Target, a two-component system response regulator from Desulfovibrio (possibly one domain of it): MNHVASILLVEDERIIALEMKLHLQRLGYRVAASLSAGEQVLEQAAVLCPDLVLMDIMLAGSLDGIETVRRLRPACTAPVIFCTAYTDSETMLRARDVLPVAILTKPVDMEALRRAIREGLDPGAARP

Starting design, a nanobody: QVQLVESGGGLVQAGGSLRLSCAASGYTSNITVSGWFRQAPGKEREGVAAMNWESGSALYADSVKGRFTISRDKGKNTVYLQMDSLKPEDTATYYCAALLALPDGLYKEQWGQGTQVTVSS

In silico complex, binder last:
Amino acid sequence: MNHVASILLVEDERIIALEMKLHLQRLGYRVAASLSAGEQVLEQAAVLCPDLVLMDIMLAGSLDGIETVRRLRPACTAPVIFCTAYTDSETMLRARDVLPVAILTKPVDMEALRRAIREGLDPGAARP
Amino acid sequence: QVQLVESGGGLVQAGGSLRLSCAASGYTSNITVSGWFRQAPGKEREGVAAMNWESGSALYADSVKGRFTISRDKGKNTVYLQMDSLKPEDTATYYCAALLALPDGLYKEQWGQGTQVTVSS
């Protein structure tokens, strides 16, 4: 392969982050960083914009994943996939407003994740 | 309500082997994933292996693949990390961790106290 897609993983539970990172590596992706707070994302992704962001809605710190994406967009337009345990209508409306590639519910089905990543990395896909 | 206790750490020469154990006690029926993490002095804790509890299916960080093996004994509620071909870079405190499933699709991490592994060159 001439290019290994880089994924930023944002998840505050360390075991979930480890499991997800190892699955992504097994699928052939590079995990550029594994971060736990929206503030970290804003500091790092603006400098090192990845090919895709895999974002939990609930994060450590003061920002949730949705607000983090909203603030990230001016500096980095990488496609975003949300992973969340929360499926209430208010959270879903907020998440859809930032135009993610997909919203996956926890526990994440790894085949659904694989497909969502492939869709997000498709060169013909619309990007925000 | 779940307690994890690591054992089996120690001092070993480079190229040697150690087997770590992590005994789980308490209300263990909701453990879904077991994992091993390590932390060297002055560094952040990093994950080295994860295993689905029910199936035993395992995943490894690239830095340890082929040298470390995670496994479990369901009868003893114990998770193991077999560490072969050890390098000085493997020196760290090793932590056992478990992911507990909670109602409504939520999760909780449970951690052990850590066991020291020192690999001399």

The site centered on a helical stretch of the target from Arg14 to Arg26, bordered by loop residues including Glu13 and Tyr86. The binder met it with all three complementarity-determining regions (CDRs) and with framework residues Phe37 and Trp111. Numbering is sequential along each chain and follows no antibody scheme.

All structures and effects on binding were computed, not measured. Each trial changed the best design so far and was compared with it, and only improvements were carried forward.

## Trial 1: E109K

In CDR3, the binder's Glu109 lay against target Glu13, Arg14 and Ile15. It hydrogen-bonded to the backbone of the latter two, but shared Glu13's negative charge. The E109K change seemed to hurt predicted binding badly. The variant had no reliable pose. A long, positive side chain probably fitted poorly beside target Arg14 and the backbone NH groups at the start of the helix.

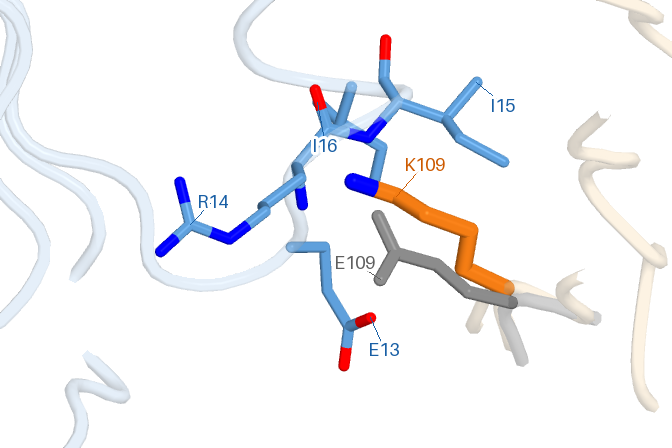
E109K laid onto the earlier pose near target Glu13, Arg14, Ile15 and Ile16, with the old side chain gray, the new one orange and target residues blue. Here and below, any dashes link polar atoms that lie close in one sampled model; the text goes by what most predictions agree on, which may be fewer bonds.

## Trial 2: L100V and Y107F

In CDR3, Leu100 had no consistent contact with the target, while Tyr107 rested on target Ile16. For the modelled complex, L100V with Y107F was about neutral for affinity. Val100 remained out of contact, and Phe107 lay against target Lys106 and Pro107 instead of Ile16. The tyrosine hydroxyl appeared dispensable here. Neither change was kept.

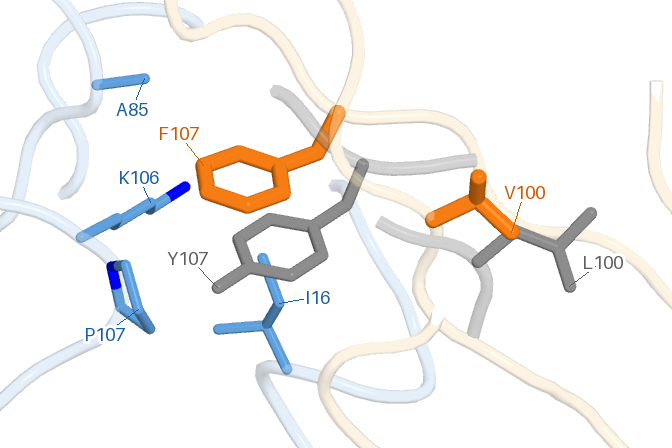
Y107F and L100V, shown with target Ile16, Ala85, Lys106 and Pro107.

## Trial 3: E109H

This change replaced Glu109, the binder's hydrogen-bond partner for the backbone of target Arg14 and Ile15. According to the prediction, E109H made the binder far worse at holding the target. No convincing complex emerged. Histidine would ease the repulsion from target Glu13, but its ring may have been too bulky this close to the backbone.

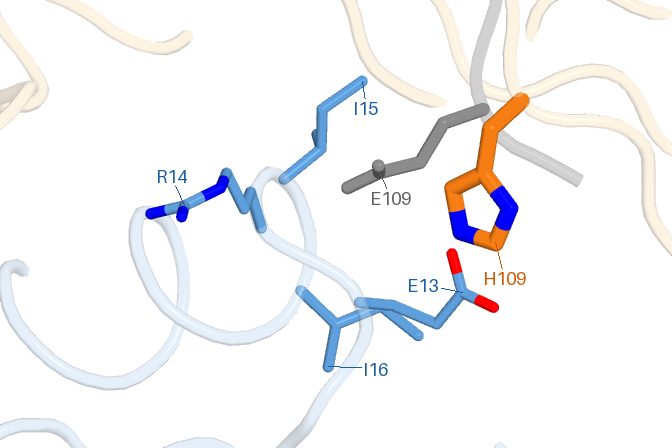
E109H laid onto the earlier pose, beside target Glu13, Arg14, Ile15 and Ile16.

## Trial 4: Y107F and E109D

Tyr107, which touched target Ile16, lost its hydroxyl, and Glu109, at target residues 13 to 15, was shortened by one carbon. The pair was dropped, as it was predicted to bind worse. Its pose was uncertain. Phe107 had been tolerated in trial 2, so suspicion fell on Asp109, which may have kept the repulsion from target Glu13 without the reach for good backbone hydrogen bonds.

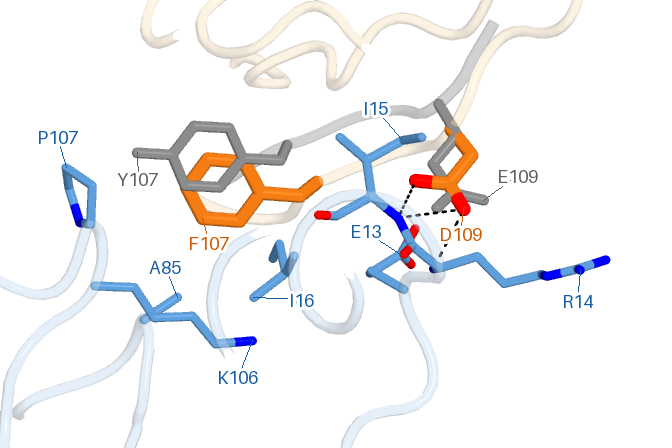
E109D and Y107F, with target Glu13 through Ile16, Ala85, Lys106 and Pro107.

## Trial 5: L59F and A97E

Leu59 in CDR2 nestled against target Leu22, His23 and Arg26, and Ala97 in CDR3 touched target Ile15. Swapping in L59F and A97E left a much weaker predicted binder. The variant could not be placed with confidence. A ring might have crowded the helix, or a carboxylate might have been stranded against nonpolar Ile15; the trial could not separate the two.

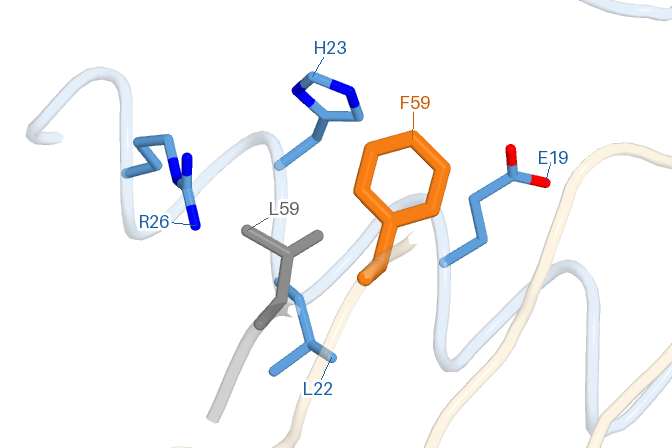
L59F beside target Glu19, Leu22, His23 and Arg26.

## Trial 6: L59K

Here Leu59 alone was replaced, at its patch of target Leu22, His23 and Arg26. With L59K introduced, the computed binding was far looser. There was no dependable pose to inspect. Lysine probably gave up leucine's compact nonpolar fit while bringing a positive charge near target Arg26.

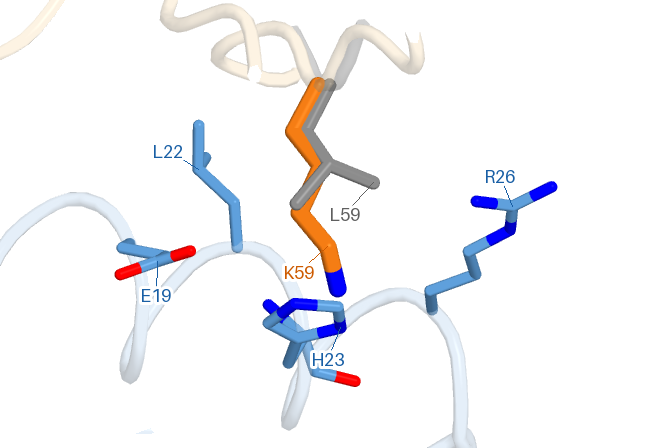
L59K laid onto the earlier pose, near target Glu19, Leu22, His23 and Arg26.

## Trial 7: A58G

Ala58 in CDR2 only grazed target Arg26. The A58G change seemed to help predicted binding, and it was carried forward. Gly58 still made only glancing contact, but the binder's Ala50 now reached target Glu19. Glycine's backbone freedom may have let CDR2 settle against the helix, although the contacts at position 58 did not explain the gain.

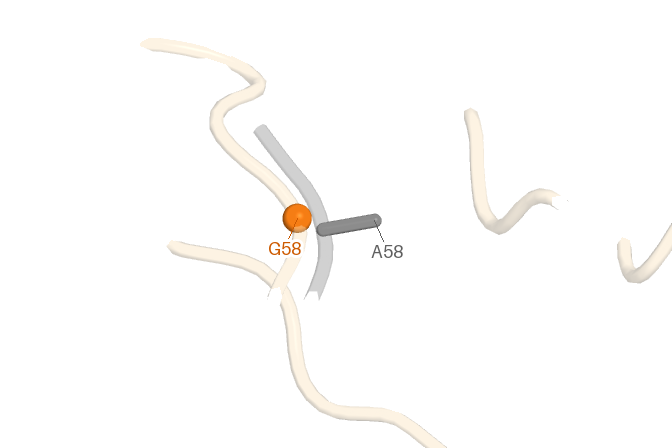
A58G, with no target residue close enough to be drawn.

## Trial 8: L59M and L99K

Leu59 covered target Leu22, His23 and Arg26, while Leu99 in CDR3 lay on target Ile15 and Ile16. In the modelled complex, L59M with L99K sharply reduced affinity. The binder's placement became unreliable. A charge against the isoleucines was a plausible cause, but unbranched methionine might also have fitted less well than leucine.

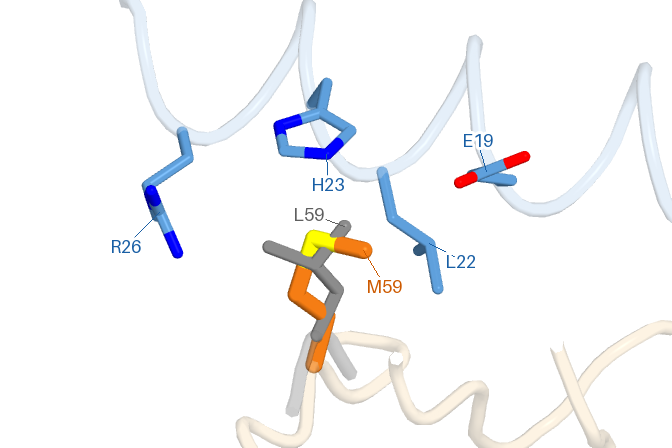
L59M with target Glu19, Leu22, His23 and Arg26.

## Trial 9: L59A

Leu59, still against target Leu22, His23 and Arg26, was trimmed to a methyl group. According to the prediction, L59A left the binder much less able to hold the target. No well-defined pose remained. Alanine added neither charge nor bulk, so the loss suggested that leucine's own packing helped anchor the binder.

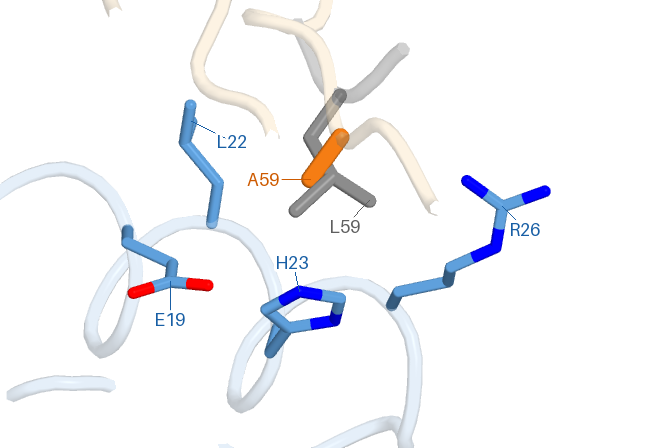
L59A facing target Glu19, Leu22, His23 and Arg26.

## Trial 10: N52R

Asn52 in CDR2 had no lasting contact with the target. The N52R variant was a keeper, predicted to bind better. Arg52 lay along target Glu19, formed a salt bridge with it and hydrogen-bonded to the backbone of target Val108. Arginine's length and positive, hydrogen-donating tip probably let it engage partners that asparagine could not.

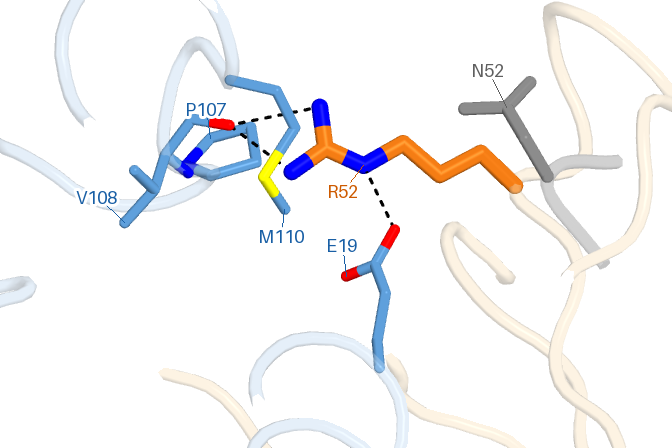
N52R with target Glu19, Pro107, Val108 and Met110.

## Trial 11: S57I and E109A

Ser57 in CDR2 made no regular contact, while Glu109 still hydrogen-bonded to the backbone of target Arg14 and Ile15, close to Glu13. Swapping in S57I and E109A gave a stronger predicted binder, and both changes were kept. Ile57 brushed target Arg26, and Ala109 lightly touched target Glu13 and Ile15. The binder's Arg45 gained a hydrogen bond to target Arg14 involving the backbone, and its Leu99 reached target Glu13.

The hydrogen bonds of Glu109 therefore appeared replaceable. Alanine may have relieved the repulsion without the bulk of lysine or histidine, but its share of the gain could not be separated from that of Ile57.

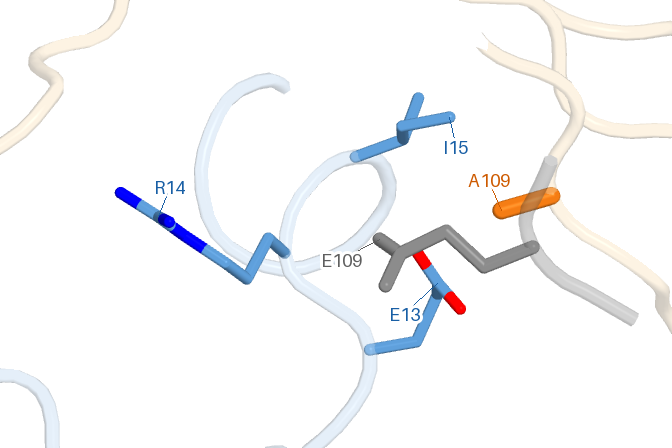
E109A next to target Glu13, Arg14 and Ile15.

## Trial 12: T32I and V33I

In CDR1, Thr32 had no settled contact, and Val33 sat against target Ile15 and Glu19. With T32I and V33I introduced, the computed binding was tighter, and both were carried forward. Ile33 kept the same partners, Ile32 skimmed target Pro107, and the binder's Tyr107 gained contact with target Ala85. Meanwhile Arg52, Ala97 and Leu99 lost contact with target Met110, Ile15 and Glu13, respectively. The added nonpolar bulk may have filled the interface better, though neither change was tested alone.

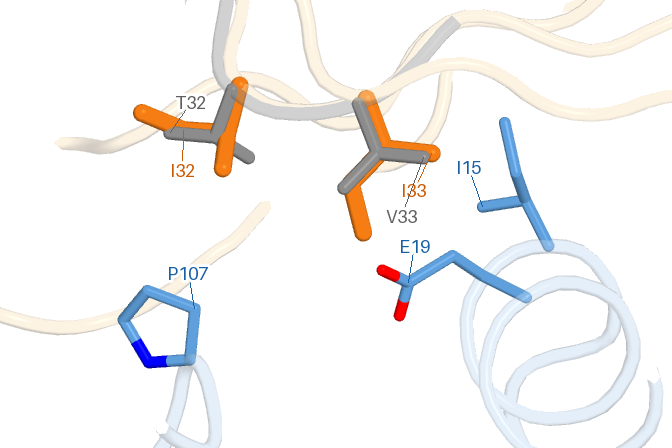
V33I and T32I with target Ile15, Glu19 and Pro107.

## Trial 13: R52S and L99I

Arg52 bridged target Glu19 and the Val108 backbone, and Leu99 rested on target Ile15 and Ile16. Together, R52S and L99I seemed to do great harm to predicted binding. Ser52 hardly reached Glu19, whereas Ile99 kept both isoleucines and added target Glu13. The binder's Ala97 and Trp111 gained contact with target Ile15, while its Ile33 lost it. Losing arginine's polar contacts was the likelier cause, although Ile99 could have contributed.

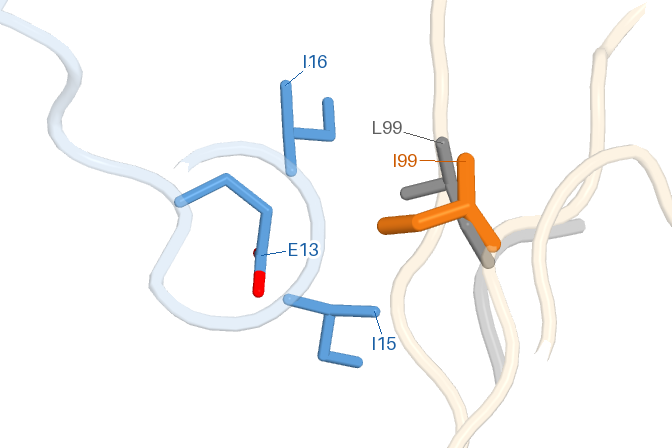
L99I beside target Glu13, Ile15 and Ile16.

## Trial 14: R52Y

This time only Arg52 was replaced, the binder's link to target Glu19 and Val108. For the modelled complex, R52Y was a strongly affinity-reducing change. Yet Tyr52 touched and hydrogen-bonded to both target Glu19 and His23. Ala50 lost contact with target Glu19, while Ala97, Leu99 and Tyr107 picked up target Ile15, Glu13 and Ile16, respectively. Neutral hydrogen bonds and extra packing apparently could not replace the salt bridge and the link to the Val108 backbone.

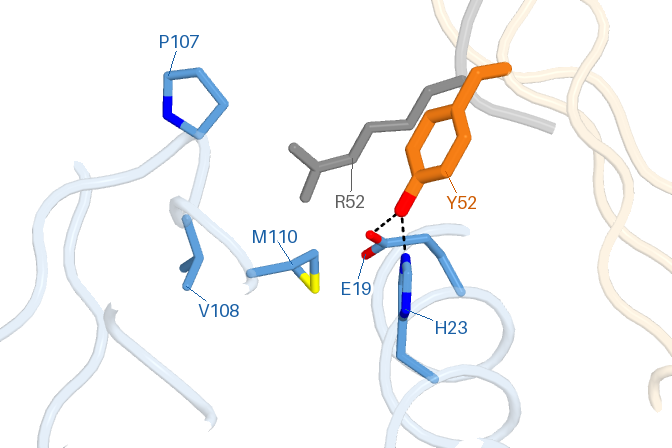
R52Y with target Glu19, His23, Pro107, Val108 and Met110.

## Trial 15: N30G and Y107L

Asn30 in CDR1 had no persistent contact. Tyr107 by now lay against target Ala85, Lys106 and Pro107 and hydrogen-bonded to the Lys106 backbone. According to the prediction, N30G with Y107L left the binder about as good at holding the target, so neither was kept. Gly30 stayed clear, and Leu107 touched only Lys106. The binder's Ala97 regained target Ile15, and its Arg45 moved away from the like-charged target Arg14. Either those shifts compensated, or tyrosine's extra contacts were worth little.

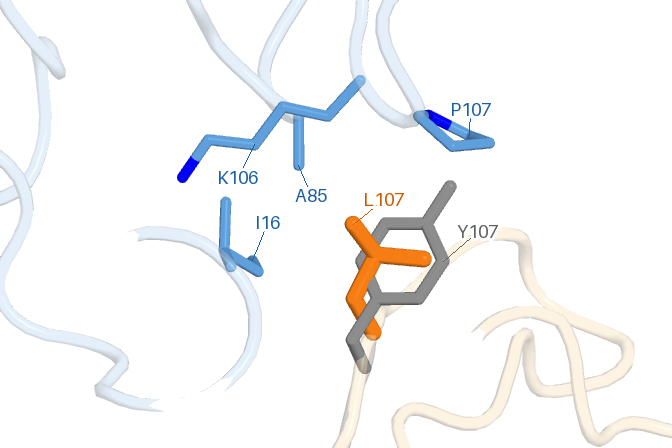
Y107L with target Ile16, Ala85, Lys106 and Pro107.

## Trial 16: L106W

The binder's Leu106, in CDR3, leaned on target Tyr86. The L106W variant brought no real gain or loss in predicted binding and was set aside. Trp106 leaned on the same tyrosine. The position seemed to have room for a larger side chain but little more to offer it.

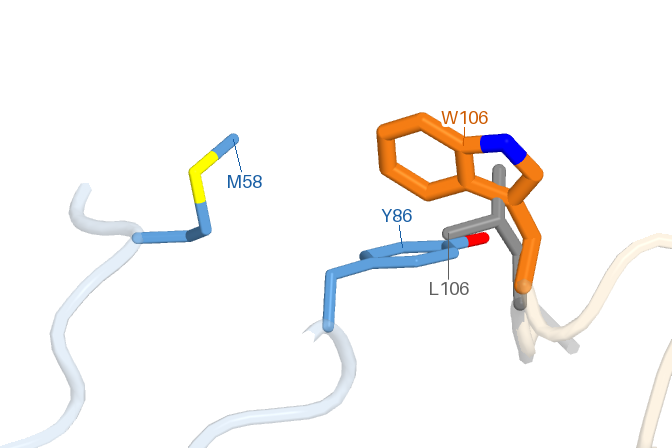
L106W near target Met58 and Tyr86.

## Trial 17: S34A and D104G

Ser34 in CDR1 made marginal contact with target Ile15, and Asp104 in CDR3 had no stable partner on the target. Swapping in S34A and D104G left an about equally good predicted binder, and neither was retained. Ala34 and Gly104 remained just as peripheral, which probably explained the tolerance. The binder's Ala97 gained target Ile15, while Arg52 and Leu106 lost their packing against target Glu19 and Tyr86, respectively.

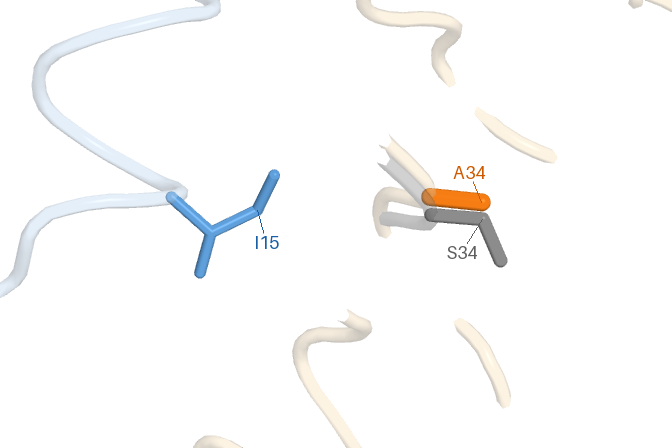
S34A beside target Ile15.

## Trial 18: I33K

Ile33 in CDR1 sat against both target Ile15 and Glu19. With I33K introduced, the computed binding was much looser. The variant found no trustworthy pose. Although lysine could in principle pair with Glu19, the position probably needed a branched nonpolar side chain against Ile15, and the binder's Arg52 already supplied a positive partner for the glutamate.

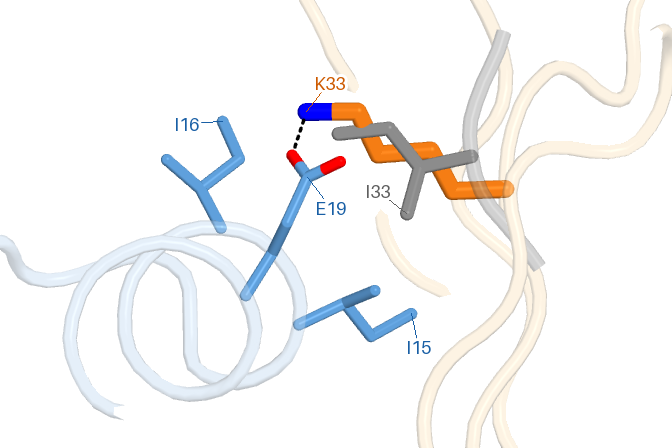
I33K with target Ile15, Ile16 and Glu19.

## The overall best design

The best design came from trial 12. It carried T32I, V33I, N52R, S57I, A58G and E109A, had a confidently modelled interface and was predicted to bind far better than the start.

Final sequence: QVQLVESGGGLVQAGGSLRLSCAASGYTSNIIISGWFRQAPGKEREGVAAMRWESGIGLYADSVKGRFTISRDKGKNTVYLQMDSLKPEDTATYYCAALLALPDGLYKAQWGQGTQVTVSS

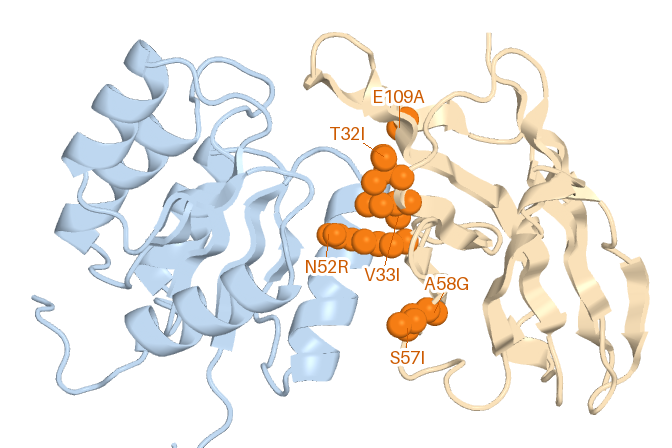
The whole final complex, with the target pale blue, the binder pale orange and side chains that differ from the start as orange spheres.

## What this target wants

The predictions favored nonpolar cover along the target's helix, joined to a well-placed salt bridge. The clearest preferences were for leucine at binder position 59, against target Leu22, His23 and Arg26; arginine at 52, reaching target Glu19 and the Val108 backbone; and a branched nonpolar residue at 33, against target Ile15. Binder Leu99 also covered target Ile15 and Ile16, though it was never changed alone. Phe37, Ala50 and Trp111 lined the same helix but were not varied.

Glycine was favored at binder position 58. Alanine at 109 and isoleucine at 32, 33 and 57 were favored as parts of paired changes. Binder positions 106 and 107, facing the target's loops, accepted other sizeable nonpolar side chains without benefit.

The predictions argued against lysine at binder positions 33, 59 or 109, histidine and probably aspartate at 109, shrinking Leu59, and trading Arg52 for a neutral residue, even one that formed hydrogen bonds of its own.